The target is tRNA wybutosine-synthesizing protein 3 homolog from Cicadellidae.

Target sequence: MVLKFEPFILHVQCQDVHAAKEMQNCALAAGFRNSGSVFGRGGNITFAVRGTHGLEVPLSDEAGLLVTEDYIRYIVDKANSKMCENMRKIEKFSRAVHNLKRNEIHQRLKH

Starting minibinder: MPPFNPVQRITLESTNLRELARVAALIERLARALPATRRVTVVERPARRDGRPVTRTEFLVEL

Computed backbone of the complex, before any changes:
Amino acid sequence: MVLKFEPFILHVQCQDVHAAKEMQNCALAAGFRNSGSVFGRGGNITFAVRGTHGLEVPLSDEAGLLVTEDYIRYIVDKANSKMCENMRKIEKFSRAVHNLKRNEIHQRLKH
Amino acid sequence: MPPFNPVQRITLESTNLRELARVAALIERLARALPATRRVTVVERPARRDGRPVTRTEFLVEL
């Protein structure tokens, strides 16, 4: 059995390269270290931010569990703590993007 | 300004369905206990790992 925690990913659709650079500056100021832009068809630019590293942990082999339930709780609690840090950074990023509201940076991440 | 709604993805893969169900129940309970969690969606599907069939349980944790 293998447990995986995937990294947090945030996507922002940008109108142009200037908007993508501004998003990158906002992400860096918020404490995100892993960000970049993908240039799509029709001139669409998607800015992406990744949070913390993913985690992949083997929990069992053919003979059974290699770890205790207490160890699984510990790993999940660690992952939850990292997500809480990511939430704080997301709020800071959102505030920085709000200060750029006169730029036409769309928030297409949610409907 | 609308808030960003991040999603944490947690994945279990196993050939042992009893062990998978036990650990999956633990993971779901812990994810739902997180104060920031809005919703947990659990999806189970067949998958492959190193040519072996496995069962994959995915937890989509909306914050």
């Amino acid at each position: 059995m293998v447990l995986k925690f995937e990294p947090f990913i945030l996507h922002v659709q940008c109108q142009d390269v200037h908007a993508a650079k501004e998003m990158q500056n906002c992400a860096l100021a918020a404490g995100f270290r892993n960000s970049g832009s993908v240039f799509g068809r029709g001139g669409n630019i998607t800015f992406a931010v990744r949070g913390t590293h993913g985690l992949e942990v083997p929990l069992s082999d053919e003979a059974g569990l290699l770890v205790t339930e207490d160890y699984i709780r510990y790993i999940v609690d660690k992952a939850n703590s990292k997500m809480c840090e990511n939430m704080r950074k997301i709020e800071k990023f959102s505030r920085a993007v709000h200060n750029l509201k006169r730029n036409e940076i769309h928030q297409r991440l949610k409907h | 300004m609308p808030p960003f709604n991040p999603v944490q993805r947690i994945t279990l893969e196993s050939t042992n369905l009893r062990e998978l169900a036990r650990v999956a129940a633990l993971i779901e309970r812990l994810a739902r206990a997180l104060p920031a969690t809005r919703r947990v969606t659990v999806v189970e599907r067949p998958a492959r790992r190193d040519g072996r069939p496995v069962t994959r349980t995915e937890f989509l944790v909306e914050l």

All structures and outcomes here are computed predictions, and none has been tested experimentally.

## Leu26Thr

The starting binder, our first incumbent, cannot be placed reliably on the target, so its contacts are unknown. What happens when Leu26, in its first helix, becomes a smaller, more polar threonine?

Result: Predicted binding is about the same, and the mutation is not kept. The binder's placement remains uncertain.

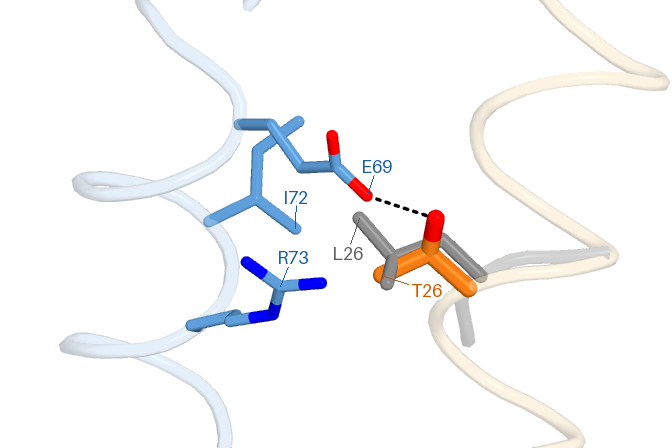
Leu26Thr near target Glu69, Ile72 and Arg73, with the old side chain gray, the new one orange and target residues blue. Only one of the repeated predictions is pictured each time, with dashes for its possible hydrogen bonds; only those that persist from model to model count as bonds in the text.

## Ser14Met

Ser14, in the binder's first strand, also has no known partner. How does a long, nonpolar methionine fare there?

Result: Ser14Met is expected to hurt and is dropped. Neither design gives a trustworthy interface to explain why.

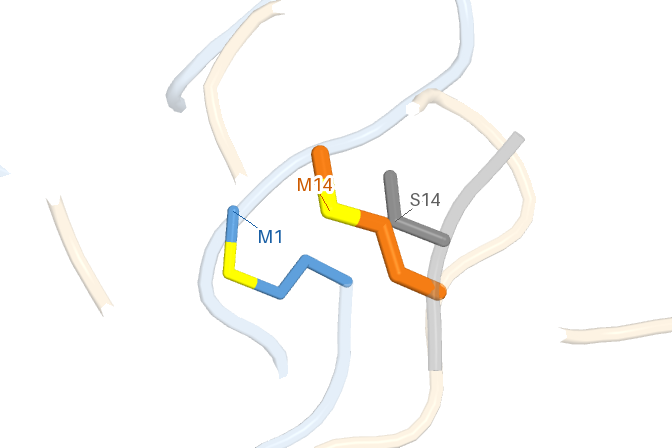
Ser14Met beside target Met1.

## Ile10Val

On the same strand, does it matter if Ile10, its contacts likewise unknown, loses a carbon to become valine?

Result: Little change in binding is predicted, so the incumbent stays. Val10 rests against target Phe5, but with no clear advantage.

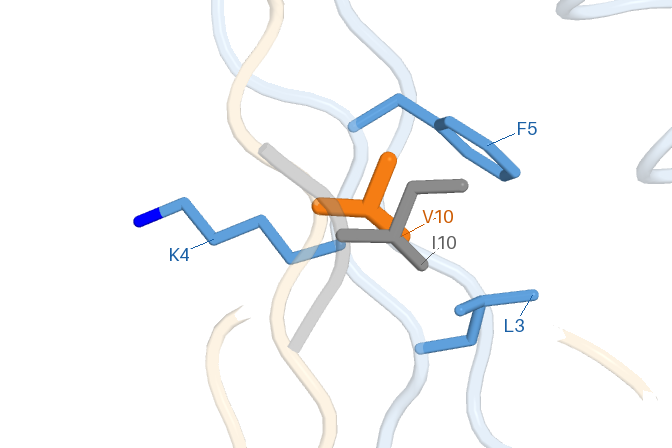
Ile10Val with target Leu3, Lys4 and Phe5.

## Ala31Leu

Ala31 lies in the binder's first helix, with no contacts established. What does a larger leucine do?

Result: Ala31Leu is predicted to strengthen binding greatly, and this variant becomes the incumbent. Leu31 meets Val76 on a target helix. It probably reaches a hydrophobic surface that alanine is too short to cover, helping to settle the binder in place.

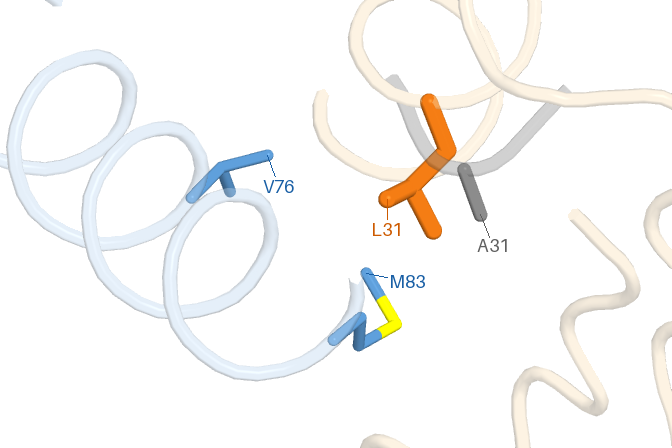
Ala31Leu near target Val76 and Met83.

## Arg9Glu/Ile10Phe

In the binder's first strand, Arg9 grazes target Lys4, Phe5 and Glu6, while Ile10 nestles against target Leu3, Phe5 and Ala79. What if one reverses charge and the other turns aromatic?

Result: The pair is expected to hurt badly and is rejected. Glu9 forms a backbone hydrogen bond with target Glu6, and Phe10 trades target Leu3 for Met83. Binder Gln8 loses its hydrogen bonds to target Met83 and Asn86. Repulsion between the glutamates or crowding by the ring could be responsible.

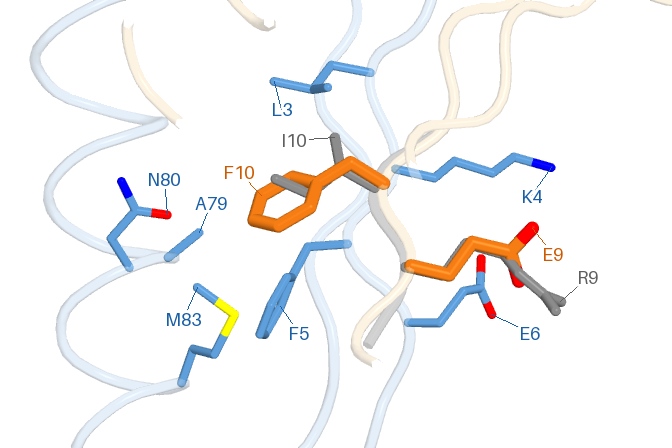
Arg9Glu/Ile10Phe among target Leu3, Phe5, Glu6, Ala79 and Met83.

## Leu12Gly

Further along that strand, Leu12 lies against target Met1 and Leu3. What follows from removing its side chain?

Result: Leu12Gly is predicted to weaken binding sharply, so leucine stays. The binder no longer has a dependable placement. Glycine likely both gives up hydrophobic packing and loosens the strand.

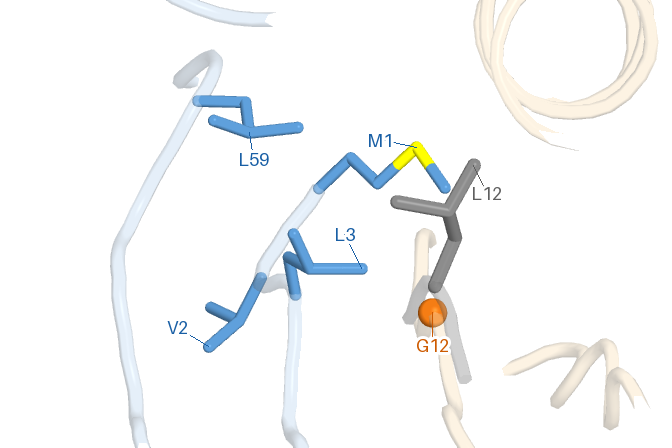
Leu12Gly with target Met1, Val2, Leu3 and Leu59.

## Leu20Met

Leu20, in the binder's first helix, contacts target Met1. How does unbranched methionine compare?

Result: This swap is expected to hurt and is set aside. Met20 only brushes target Met1, and binder Glu19 loses its hold on target Met1 and Ser60. Despite new contacts further along the helix, leucine's branched shape seems the better fit.

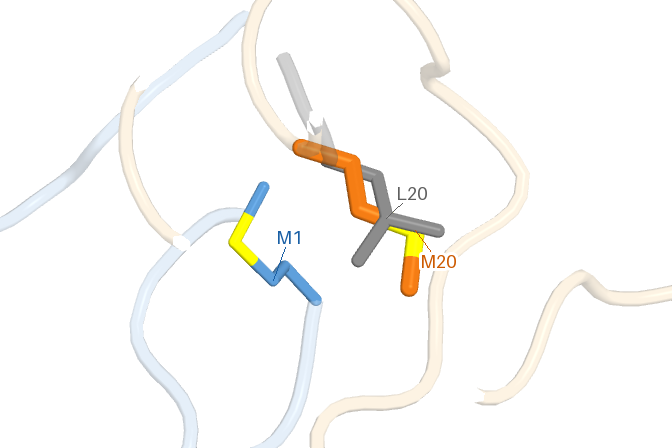
Leu20Met next to target Met1.

## Glu13Val

Glu13, in the binder's first strand, pairs backbone to backbone with target Val2. Does valine, which generally favors strands, make a difference?

Result: Binding is predicted to hold about level, and the incumbent remains. The hydrogen bond survives, presumably because it needs no side-chain atoms.

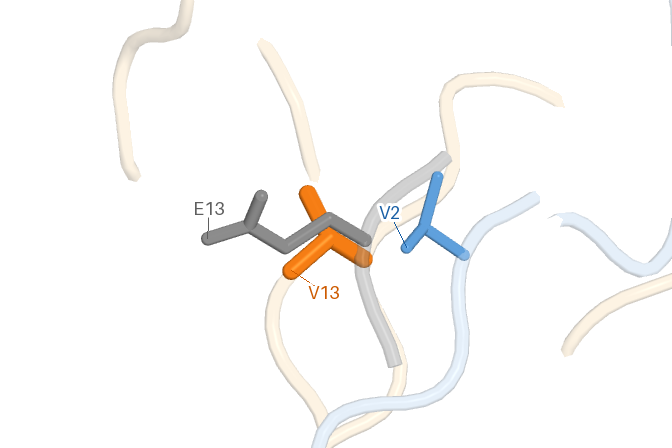
Glu13Val opposite target Val2.

## Phe4Leu/Leu31Ala

Phe4, in the binder's opening loop, touches target Ile90, Phe93, Ser94 and Leu109, while binder Leu31 covers target Val76. What if both shrink?

Result: Together they are predicted to weaken binding severely, and neither is kept. Leu4 contacts target Leu10 and Ser94, and Ala31 has no lasting partner. Undoing Ala31Leu is the likely cost, given its earlier effect alone, though Phe4Leu may contribute.

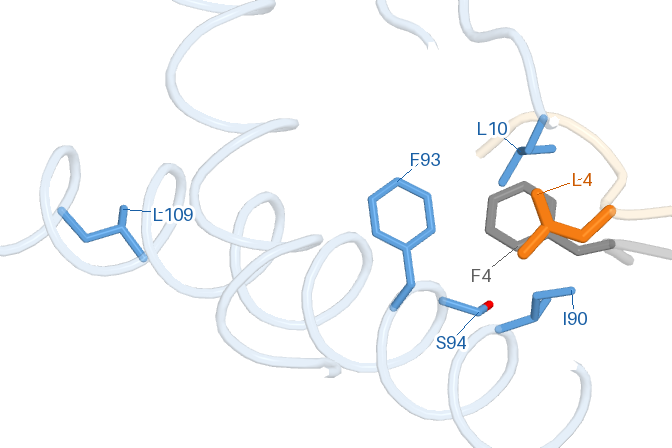
Phe4Leu with target Leu10, Ile90, Phe93, Ser94 and Leu109.

## Glu13Asp/Leu34Asn

Binder Glu13 bonds to the backbone of target Val2, and Leu34, in the loop after the binder's helix, leans on target Asn80. How do a shorter acid and a polar amide fare?

Result: The pair is expected to help and gives us a new incumbent. Both contacts persist. Binder Arg9 gains a backbone hydrogen bond and a salt bridge with target Glu6, and binder Arg49 a salt bridge with target Glu56, although binder Ile10 and Ile27 lose some packing. Asparagine may suit its polar neighbor, or the binder may sit differently, but neither mutation can take sole credit.

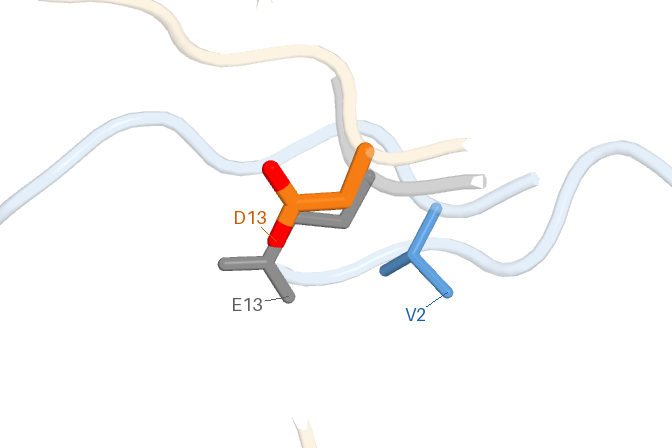
Glu13Asp alongside target Val2.

## Gln8Ile

Gln8, in the binder's first strand, sits against target Met83 and Asn86, hydrogen bonding to Asn86 and the Met83 backbone. What happens with a nonpolar isoleucine?

Result: Gln8Ile is predicted to weaken binding and is discarded. Ile8 touches target Phe5 and Met83, but that packing apparently cannot replace the amide's hydrogen bonds.

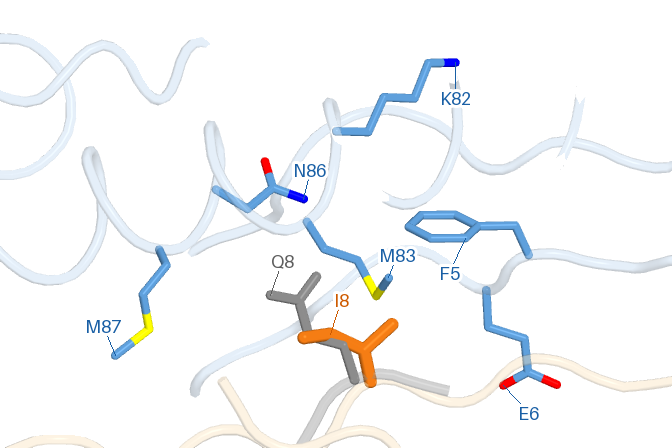
Gln8Ile among target Phe5, Met83 and Asn86.

## Met1Ser

The binder's own Met1 makes only glancing contact with target His98 and Lys101. Does a small, polar serine at this tip change anything?

Result: Met1Ser is expected to help, and it joins the incumbent. Ser1 has no persistent target partner, so the contacts leave the gain unexplained.

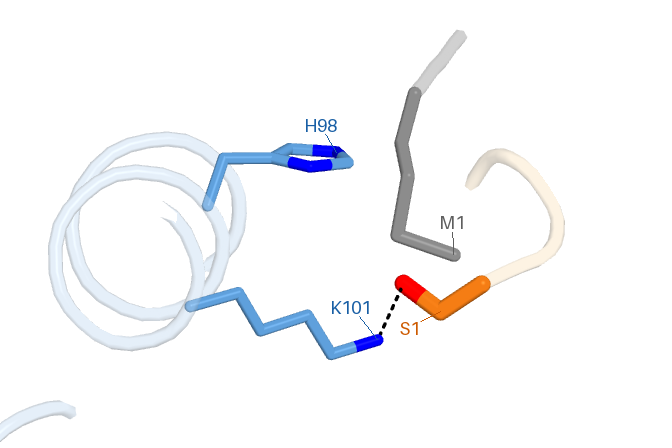
Met1Ser near target His98 and Lys101, with the old binder laid onto the new pose.

## Arg49Leu

Arg49, in the binder's second strand, rests on target Val2 and forms a salt bridge with target Glu56. What if uncharged leucine takes its place?

Result: No appreciable change in binding is expected, and arginine stays. Leu49 keeps the contact with target Val2, suggesting that the salt bridge adds little.

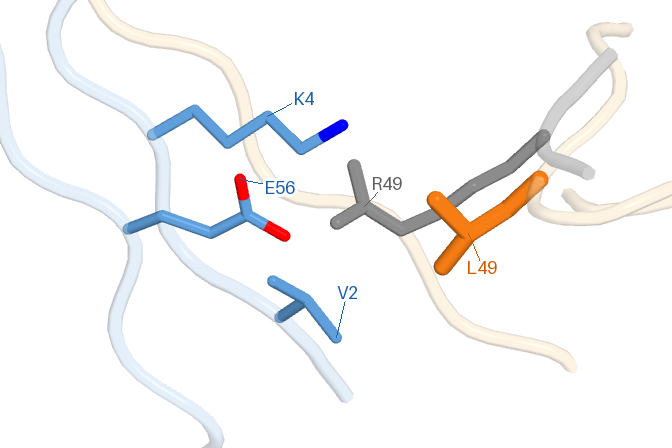
Arg49Leu with target Val2, Lys4 and Glu56.

## Leu12Trp

Binder Leu12 still lies against target Met1 and Leu3. How does a much bulkier tryptophan do?

Result: Leu12Trp is predicted to weaken binding and is not adopted. Trp12 additionally reaches target Val2 and Leu59, but binder Phe4, Pro6 and Glu19 lose contact with target Ile90, Met87 and Met1, respectively. The large ring may nudge the whole binder out of position.

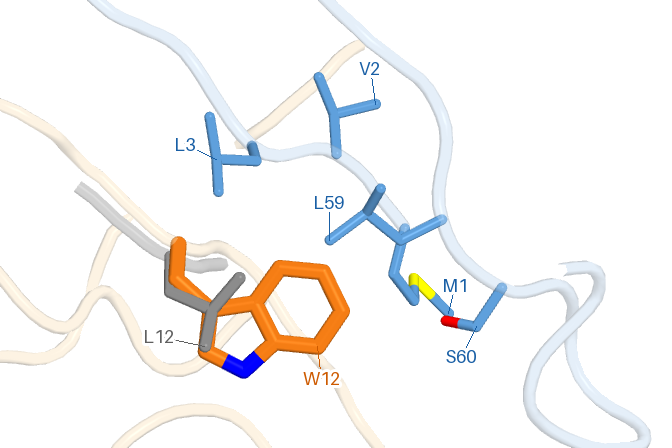
Leu12Trp among target Met1, Val2, Leu3 and Leu59.

## Glu19Met

From the binder's first helix, Glu19 touches target Met1 and Leu65 and hydrogen bonds to target Ser60. What does methionine do here?

Result: The expected effect is roughly neutral, leaving the incumbent in place. Met19 meets the same partners without the hydrogen bond, so nonpolar packing may compensate.

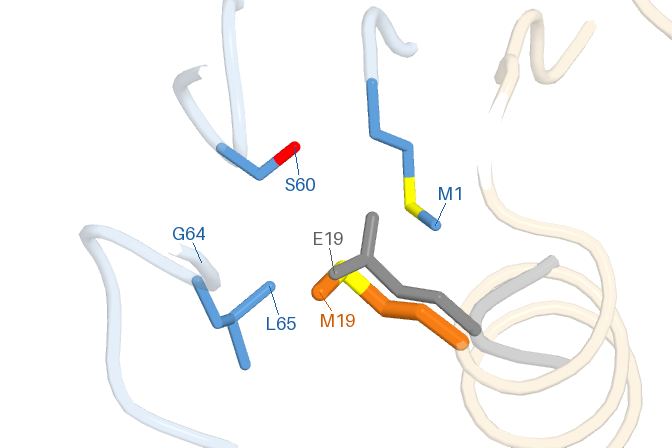
Glu19Met beside target Met1, Ser60 and Leu65.

## Phe4Asp/Ile10Val

Binder Phe4 now contacts target Leu10, Ile90, Phe93 and Ser94, and binder Ile10 meets target Phe5. What if the ring becomes an acid while the isoleucine is trimmed?

Result: Predicted binding hardly moves, and the pair is not carried forward. Asp4 finds no stable partner, and Val10 only skims the target's strand. Binder Pro3 picks up target Leu10, and the backbone of binder Leu30 bonds to target Asn80, which may offset the losses.

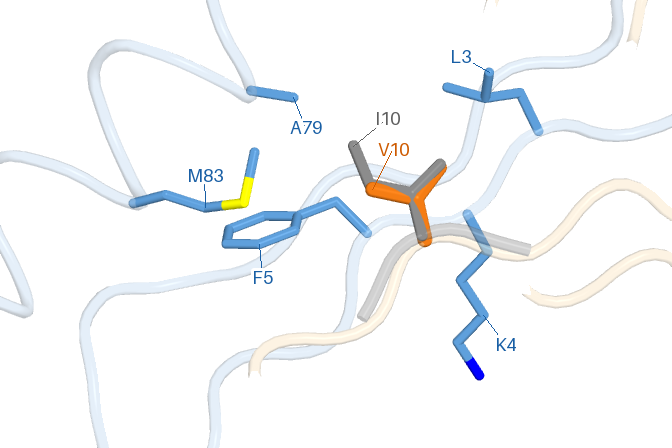
Ile10Val with target Leu3, Lys4, Phe5, Ala79 and Met83.

## Ala36Met

Ala36, in a binder loop, scarcely reaches target Cys84. Does a longer methionine matter?

Result: Ala36Met is expected neither to help nor to hurt, so alanine stays. Met36 does settle against target Cys84, but the contact appears to be worth little.

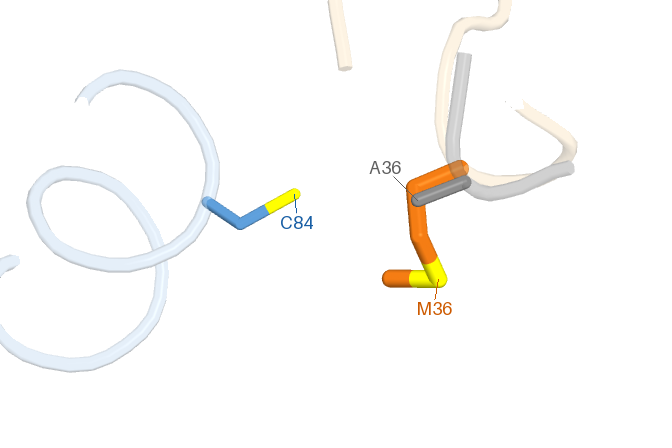
Ala36Met next to target Cys84.

## Ser1Tyr/Thr11Glu

Binder Ser1 has no regular partner, and Thr11, in the binder's first strand, pairs with the backbone of target Lys4. How do a ring at the tip and an acid in the strand fare?

Result: The combination is predicted to weaken binding greatly, and the incumbent stands. Tyr1 contacts target His98, and Glu11 keeps the backbone bond. These contacts do not explain the drop. Losing strand-favoring threonine is one possibility, but the two effects cannot be separated.

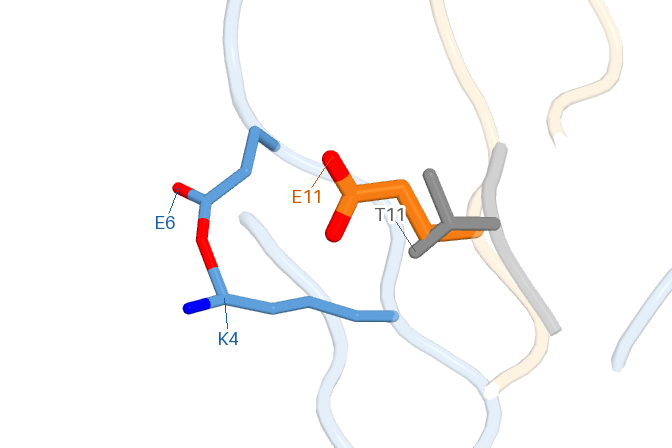
Thr11Glu near target Lys4 and Glu6.

## What this target wants

The best design carries Met1Ser/Glu13Asp/Ala31Leu/Leu34Asn. It is predicted to bind far better than the start, through a confidently modelled interface.

Final sequence: SPPFNPVQRITLDSTNLRELARVAALIERLLRANPATRRVTVVERPARRDGRPVTRTEFLVEL

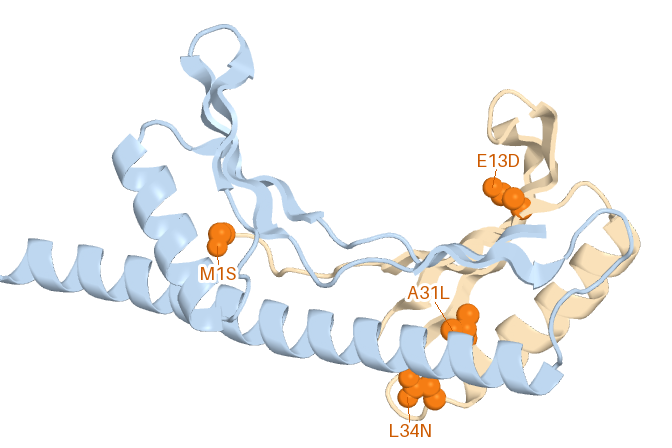
The final complex, with the target pale blue, the binder pale orange and side chains that differ from the start as orange spheres.

The predictions favor a binder strand whose positions 9, 11 and 13 pair with the backbone of target Glu6, Lys4 and Val2, alongside a helix that lays Leu26, Ile27, Leu30 and Leu31 against the target's helix. The clearest side-chain preferences are leucine at binder position 31, reaching target Val76, and leucine at 12, covering target Met1 and Leu3. The binder is also predicted to do better with Leu20 against target Met1 and with a hydrogen-bonding Gln8 beside target Met83 and Asn86.

Elsewhere on the binder, Ser1 is favored, as are Asp13 and Asn34 together. Positions 19, 36 and 49 tolerate the replacements tried, as does position 4 when Phe4Asp comes with Ile10Val. The predictions argue against alanine at 31, glycine or tryptophan at 12, isoleucine at 8, methionine at 14 or 20, and the pairs Arg9Glu/Ile10Phe and Ser1Tyr/Thr11Glu. Overall, they favor hydrophobic side chains sized to fit, since extra bulk can add local contacts while costing others across the interface.